Substitutions in a minibinder against a Bacillota Tox-GHH domain

Target, a Tox-GHH domain-containing protein: MPKPSPYKQLGNKTKKKLEDKVNNRTITNEEWKRLEWNKRLARRRDAGVKEFRQQEKRRMKNGEPKTRNWSQEQKEAILSNKVPSYNEKTITGHHAYSVSKYPHLANRGEIIYPATVKEHITRWHGGSYRRSLPGKPYNPRFAEEF

Starting binder, 79 residues: QTLEERLLGMSDADFIAYHRRRLQQQPGMSPNRVRRIMRILAVVMANGPNSEDYDDDEEDGEELDPEDVFEIPGRLIHQ

This is the structural model for those sequences.
Amino acid sequence: MPKPSPYKQLGNKTKKKLEDKVNNRTITNEEWKRLEWNKRLARRRDAGVKEFRQQEKRRMKNGEPKTRNWSQEQKEAILSNKVPSYNEKTITGHHAYSVSKYPHLANRGEIIYPATVKEHITRWHGGSYRRSLPGKPYNPRFAEEF
Amino acid sequence: QTLEERLLGMSDADFIAYHRRRLQQQPGMSPNRVRRIMRILAVVMANGPNSEDYDDDEEDGEELDPEDVFEIPGRLIHQ
């Protein structure tokens, strides 16, 4: 069940405008709350991606099924707490659930799937199936909602 | 060769051009909205999905989240 964010995420222009209002002491209470919410979401998003990499590292060490067919070089990166790469592009973590609609899940590694940016965008541009990407989220709790 | 395989094998420039053309062909898609989405795509490809680097359009009145721009609608986002 989605749990809507009280505020939409800030784009660069709006964030800059609000930060200028902080500096000029003209920011309203509601604008301040929006800015603080944006910072909180960013921290949760980053924490989720980091948690995913620790979960994948644990899966590698325990011989558990992994979320992607990692090359040896990519496995070594994950085991060394580094971000893996494919064709000089990072394989980051992407949220299976929108951070704006599911902020309560944003820090959960279980809803993160490993993909390059091209893989992420390719999966979503047609609107059909996320499972067409090389990696997929491992999250048994939410698998049936997809 | 699947569409996915073809897209992943493209250069960054060809990938961007493909998505621009796709958006231009969508019913109801204005040229200004195509430009906004394509700016977001270029930023995401260069820097990753960091929403702090996106420009928003005051005309829309809403900030674009790259996850929302390319999000599959609905609860079943794995499908």

The site had two main parts. The binder's helices lay against the target helix spanning Val117 to Thr122 and the adjoining Trp124, while its long acidic loop ran along the target's basic stretch around Lys13 and Lys15. All structures were generated by a model, and all binding outcomes were predicted from them, not measured.

Design 1. It was L7R, S11P, F15D and E52Y whose consequences were examined first: predicted binding worsened. No reliable pose emerged. Binder Leu7 had rested on target Thr122 and Phe15 on target Lys118 and Ile121, so charges there may have spoiled a nonpolar patch. Tyrosine also could not keep Glu52's salt bridge to target Lys15.

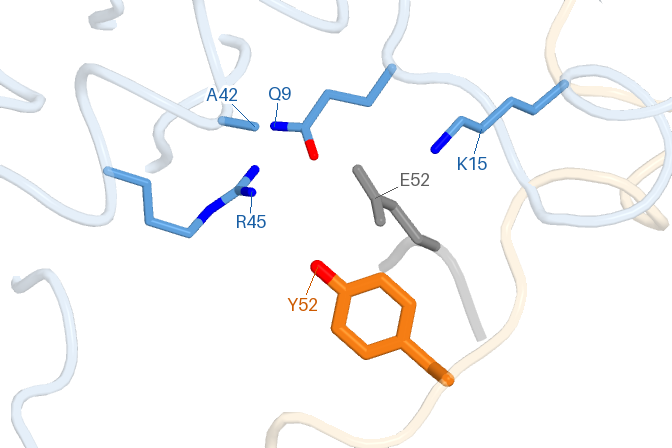
E52Y laid onto the earlier pose near target Gln9, Lys15 and Arg45, with the old side chain gray, the new one orange and target residues blue. Here and below, any dashes link polar atoms that lie close in one sampled model; some don't hold up in repeat predictions, and the text doesn't count them.

Design 2. Following L7M, D12Y, F15Y and M45I, the binder was predicted to bind more weakly. Its placement was again uncertain. D12Y removed the carboxylate that had paired with target Lys89 and Lys118, a plausible cost, while the other substitutions reshaped side chains lying against target Lys118, Ile121 and Thr122.

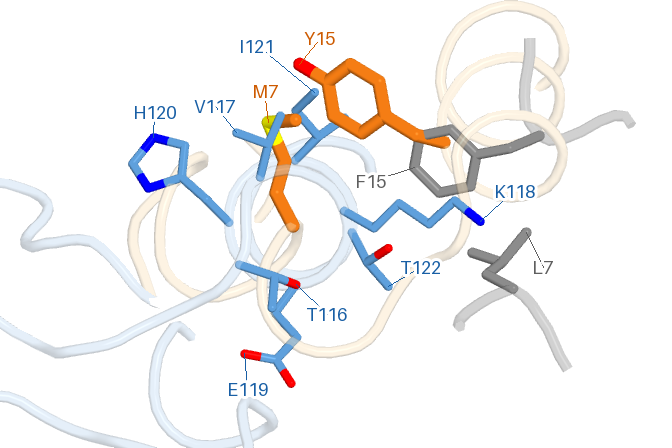
F15Y and L7M laid onto the earlier pose beside target Lys118, Ile121 and Thr122.

Design 3. The binder received L8W, E71I, L76W and I77W, and the computed outcome was a decline. Leu8 had contacted target Lys118 and Glu119, Glu71 target Trp124, and Ile77 target Arg130. The bulky tryptophans may have been hard to accommodate, but no dependable pose was available to show it.

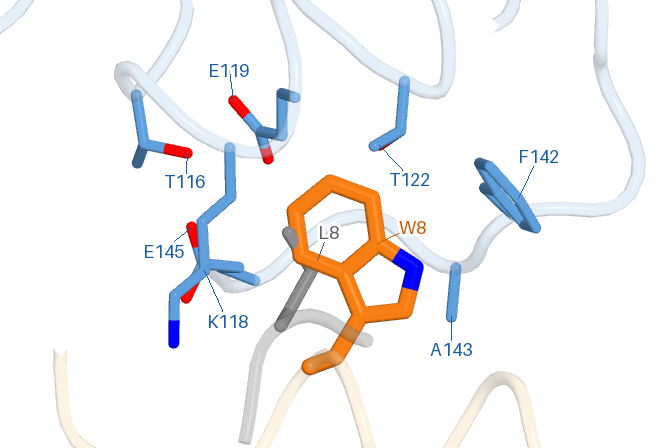
L8W near target Lys118, Glu119 and Thr122.

Design 4. With F15Y, N32R, V44A and E52T, modelled binding worsened. The binder could not be placed with confidence. Alanine offered less surface than Val44 had presented to target Val117, and tyrosine added a hydroxyl where Phe15 had met target Ile121. Either might have loosened the helical contact.

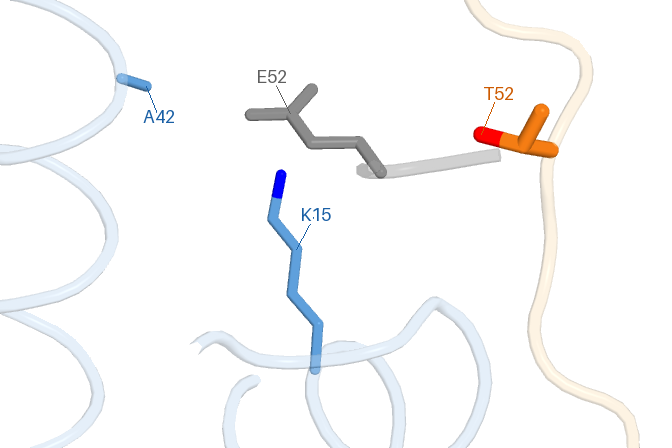
E52T laid onto the earlier pose near target Lys15 and Ala42.

Design 5. Following A46E and E67D, the binder was expected to bind about as strongly as before. Glu67 had hydrogen-bonded to the backbone of target Val99; in a shifted pose, Asp67 instead engaged target Ser128, Arg130 and Arg131. Binder Phe70 left target Ile121, and position 46 remained free of stable contacts. Gains and losses seemingly cancelled, and the starting binder remained the best design so far.

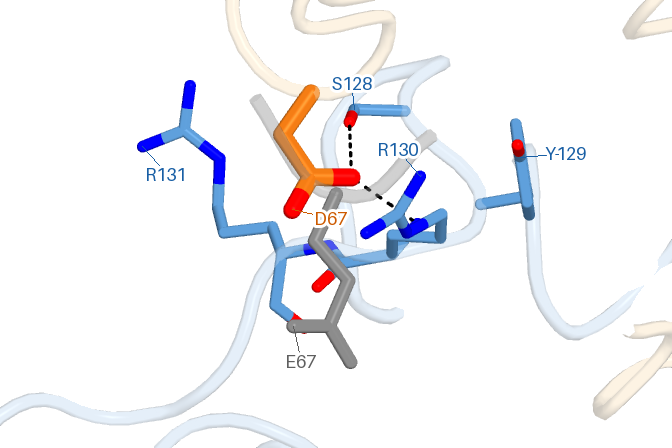
E67D near target Ser128, Arg130 and Arg131, with the old binder laid onto the new pose.

Design 6. Two substitutions were made, E67D and P73L, and the predicted outcome was a large improvement. The pose shifted, with Asp67 hydrogen-bonding to the backbone of target Val99 and Ser100 and to the serine's hydroxyl. Leu73 packed against target Ile121, whereas proline had made no lasting contact. Leucine also suits a helix better. Since E67D had brought no gain in design 5, Leu73 or the pairing was the likelier cause. Both were carried forward.

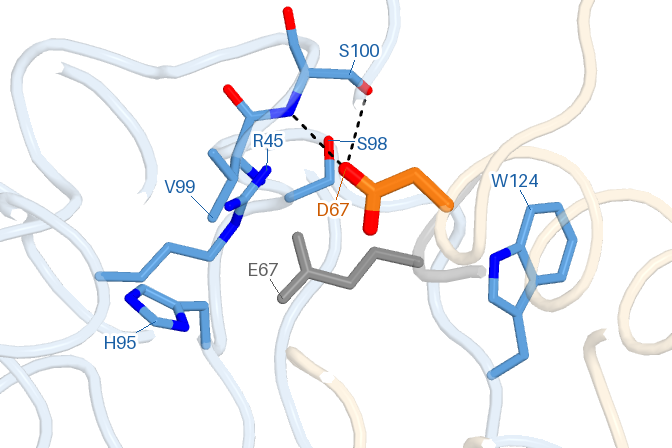
E67D beside target Ser98, Val99 and Ser100.

Design 7. With E52K, E58D, E63K and R75M, predicted binding worsened greatly against design 6. The binder's glutamates had formed salt bridges: Glu52 with target Lys15 and Arg45, Glu58 with target Lys17, and Glu63 with target Arg34. All were lost as the pose moved, and Lys52 sat near the like charge of Arg45. Met75 still touched target Trp124. Adding positive charge against this basic surface probably hurt.

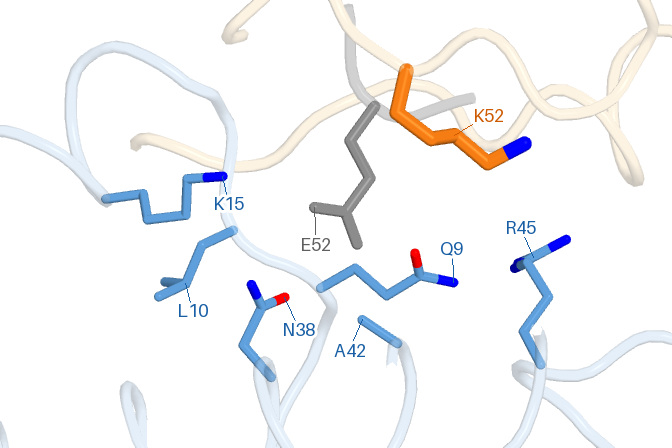
E52K near target Lys15, Asn38 and Arg45.

Design 8. Following E4I, M45Q, D68E and R75S, the binder was predicted to bind much more weakly. Ile4 gave up the salt bridge to target Arg123 and only grazed Thr122, while the short Ser75 lost target Trp124. Gln45 kept contact with target Val117, and Glu68 kept the pairing with target Lys8, so positions 4 and 75 were the more evident suspects.

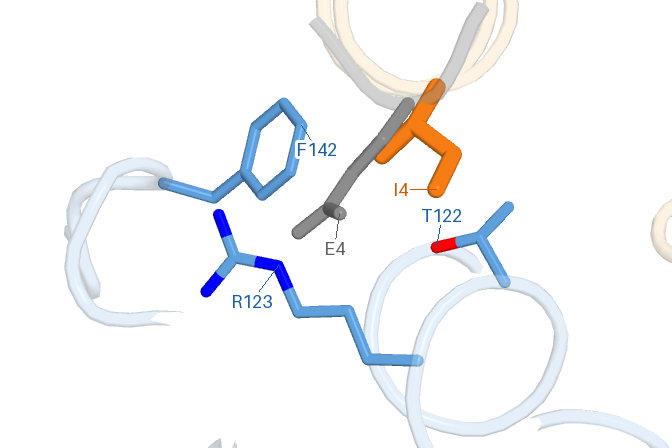
E4I beside target Thr122 and Arg123.

Design 9. The substitutions were A46E, E52T, E63P and I77T, and the computed outcome was an improvement. The contacts explained this poorly. Thr52 lost the salt bridges to target Lys15 and Arg45, Thr77 loosened from target Ile121 and Thr122, and Glu46 only skimmed target Lys89. Pro63 stayed against target Lys8 and may have stiffened the loop, in which binder Glu58 took over the pairing with target Arg34 and Asp53 gained a hydrogen bond to target Asn12. All four were kept in the best design so far.

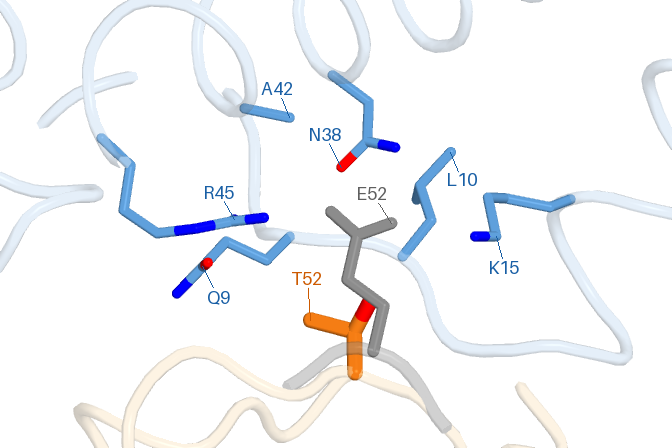
E52T near target Gln9, Lys15 and Arg45.

Design 10. With N50D and F70L, modelled binding worsened sharply against design 9. Asp50 added a salt bridge to target Arg45, which asparagine had simply touched. Leu70 retained target His120 and Ile121 but no longer reached His94. The lost aromatic ring may have outweighed the new charge pair.

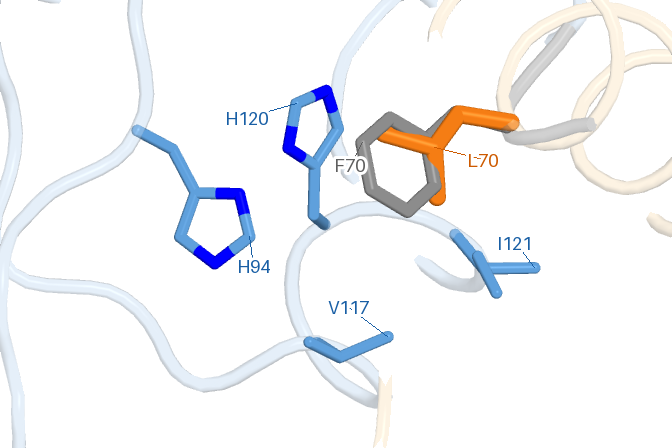
F70L among target His94, His120 and Ile121.

Design 11. Following N50S and F70Q, the binder was expected to bind far more weakly. Ser50 still touched target Arg45. Gln70 lay against target His120 and Ile121 and hydrogen-bonded to His94, apparently a poor exchange for ring packing. This pointed to Phe70 again, although Asn50 had also been replaced both times.

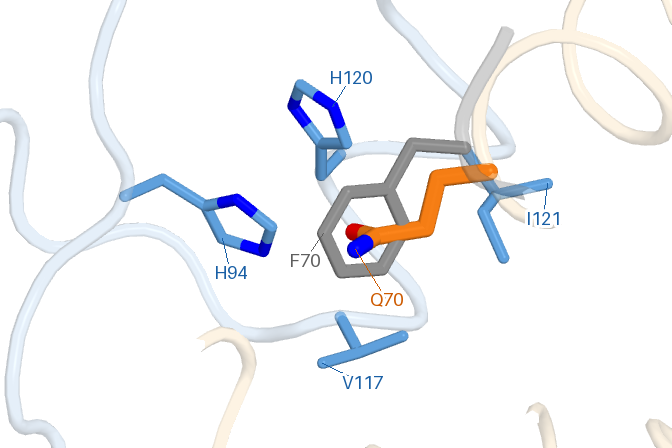
F70Q among target His94, His120 and Ile121.

Design 12. Two positions reverted through T52E and D67E, and the predicted outcome was a decline. Glu52 recovered its salt bridges to target Lys15 and Arg45, and Glu67 still bonded to target Val99 and Ser100. However, Glu67 lacked aspartate's hydrogen bond to target Ser98, binder Asp53 lost target Asn12, and binder Glu71 left target Trp124. The longer side chains may have displaced their neighbors.

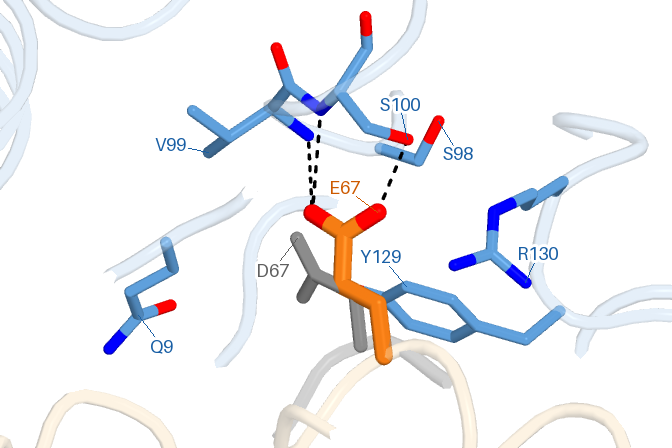
D67E beside target Ser98, Val99 and Ser100.

Design 13. With V44N, D57E, D67E and T77I, computed binding worsened greatly. Glu57 gained a salt bridge to target Lys13, Ile77 settled against target Ile121, and Glu67 kept hydrogen bonds along target Ser98 to Ser100. Polar Asn44, however, scarcely met target Val117, where valine had packed, and binder Asp56 lost its bond to the Lys13 backbone. These losses presumably mattered more than the gains.

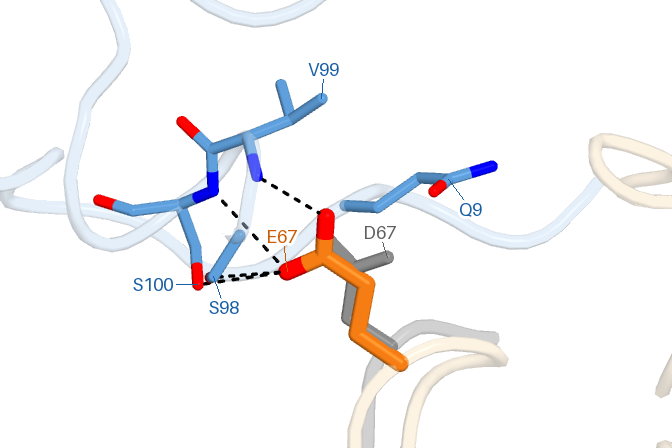
D67E near target Gln9, Ser98, Val99 and Ser100.

Design 14. Following L41I, D65G, D67Y and R75Q, the binder was predicted to bind much more weakly. Gly65 abandoned aspartate's hydrogen bonds to target Ser100 and the Gln9 backbone. Tyr67 lay against target Ser98, Val99 and Trp124 without the former hydrogen bonds, and Gln75 lost Trp124. Position 41 stayed marginal. Removing carboxylates that accepted the target's hydrogen bonds was a likely cost.

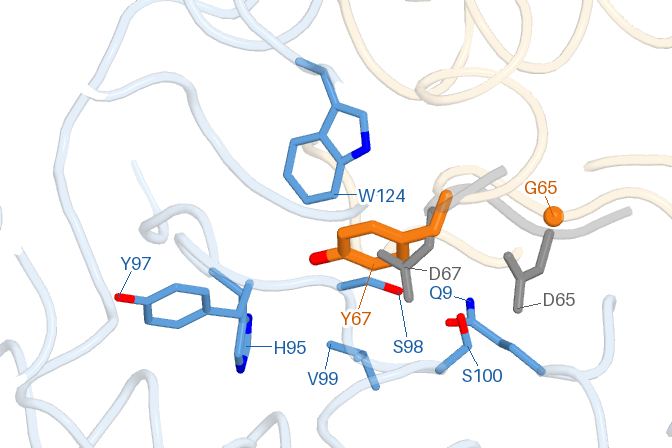
D67Y and D65G near target Gln9, Ser98, Ser100 and Trp124.

Design 15. The binder received L8D and D68W, and the modelled outcome was a steep decline. Leu8 had packed against target Lys118, Glu119 and Thr122. Asp8 instead paired with target Arg123, which binder Glu4 lost, so packing was surrendered for a bridge that merely changed hands. Trp68 forfeited the salt bridge to target Lys8 and found no stable partner.

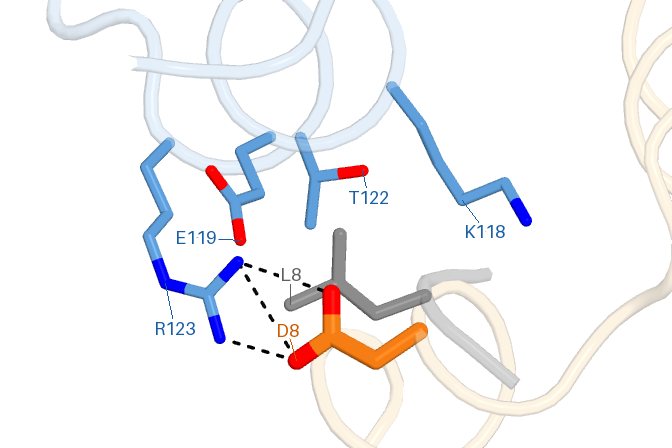
L8D near target Lys118, Glu119, Thr122 and Arg123.

Design 16. With H19N, L41F, T52N and D65E, predicted binding worsened. Phe41 gained packing on target Ile121, Asn52 hydrogen-bonded to target Gln9 and Arg45, and Asn19 lost only a glancing contact. But Glu65 dropped the bond to target Ser100, and binder Asp55 and Asp56 lost packing against target Lys13 and Thr14. A less well seated loop may have been responsible.

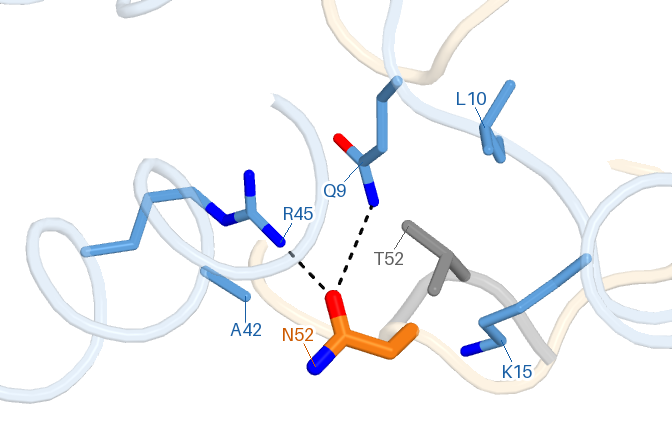
T52N near target Gln9, Lys15 and Arg45.

Design 17. Following S11L and D55L, the binder was expected to bind more weakly. Position 11 still only brushed target Lys118. Whereas Asp55 had lain against target Lys13, Leu55 turned to target Gln9, Leu10 and Gly11. Binder Tyr54 and Asp56 lost hydrogen bonds to the backbone of target Asn12 and Gly11, respectively, suggesting that leucine had pulled the loop out of register.

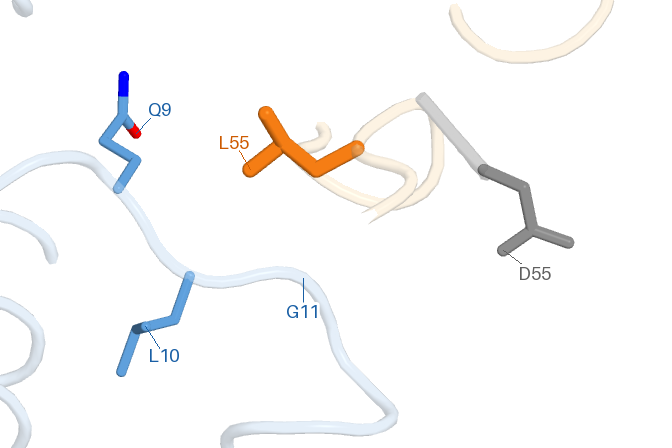
D55L beside target Gln9, Leu10 and Gly11, with the old binder laid onto the new pose.

Design 9 was the best overall, carrying A46E, E52T, E63P, E67D, P73L and I77T. Its interface was modelled with confidence, and its predicted binding was far better than the starting binder's.

Final binder: QTLEERLLGMSDADFIAYHRRRLQQQPGMSPNRVRRIMRILAVVMENGPNSTDYDDDEEDGEPLDPDDVFEILGRLTHQ

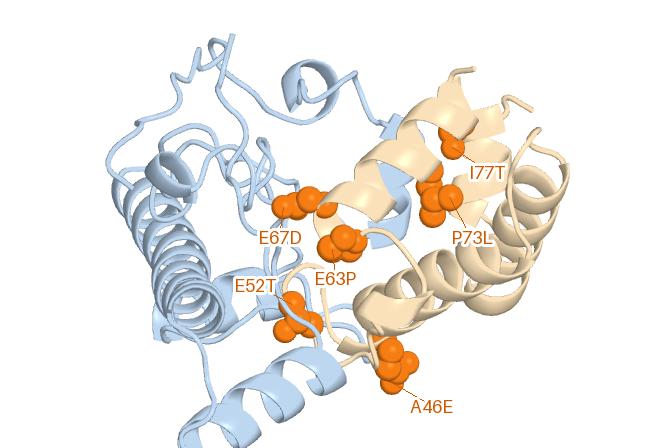
The final complex, with the target pale blue, the binder pale orange and side chains differing from the start as orange spheres.

Substitutions were always tested in groups, so preferences at single positions remained inferences. Against the target helix, the predictions favored nonpolar binder side chains: Leu7, Leu8 and Phe15 along target Lys118 to Thr122, Val44 on target Val117, Leu73 on target Ile121, and aromatic Phe70 among target His94, His120 and Ile121. At the edges they favored binder Glu4, Asp12 and Asp68 opposite target Arg123, Lys89/Lys118 and Lys8, respectively, and the long Arg75 against target Trp124.

Along the target's Gln9 to Thr14 stretch and Ser98 to Ser100 loop, the predictions favored short hydrogen-bond acceptors, namely binder Asp53, Asp56, Asp65 and Asp67, with Asp55 and the backbone pairing of Tyr54 preserved. They disfavored lysines in the acidic loop, polar replacements at the nonpolar contacts, and bulky aromatics in place of interface aspartates. An added salt bridge did not ensure better predicted binding when packing or neighboring hydrogen bonds were lost with it.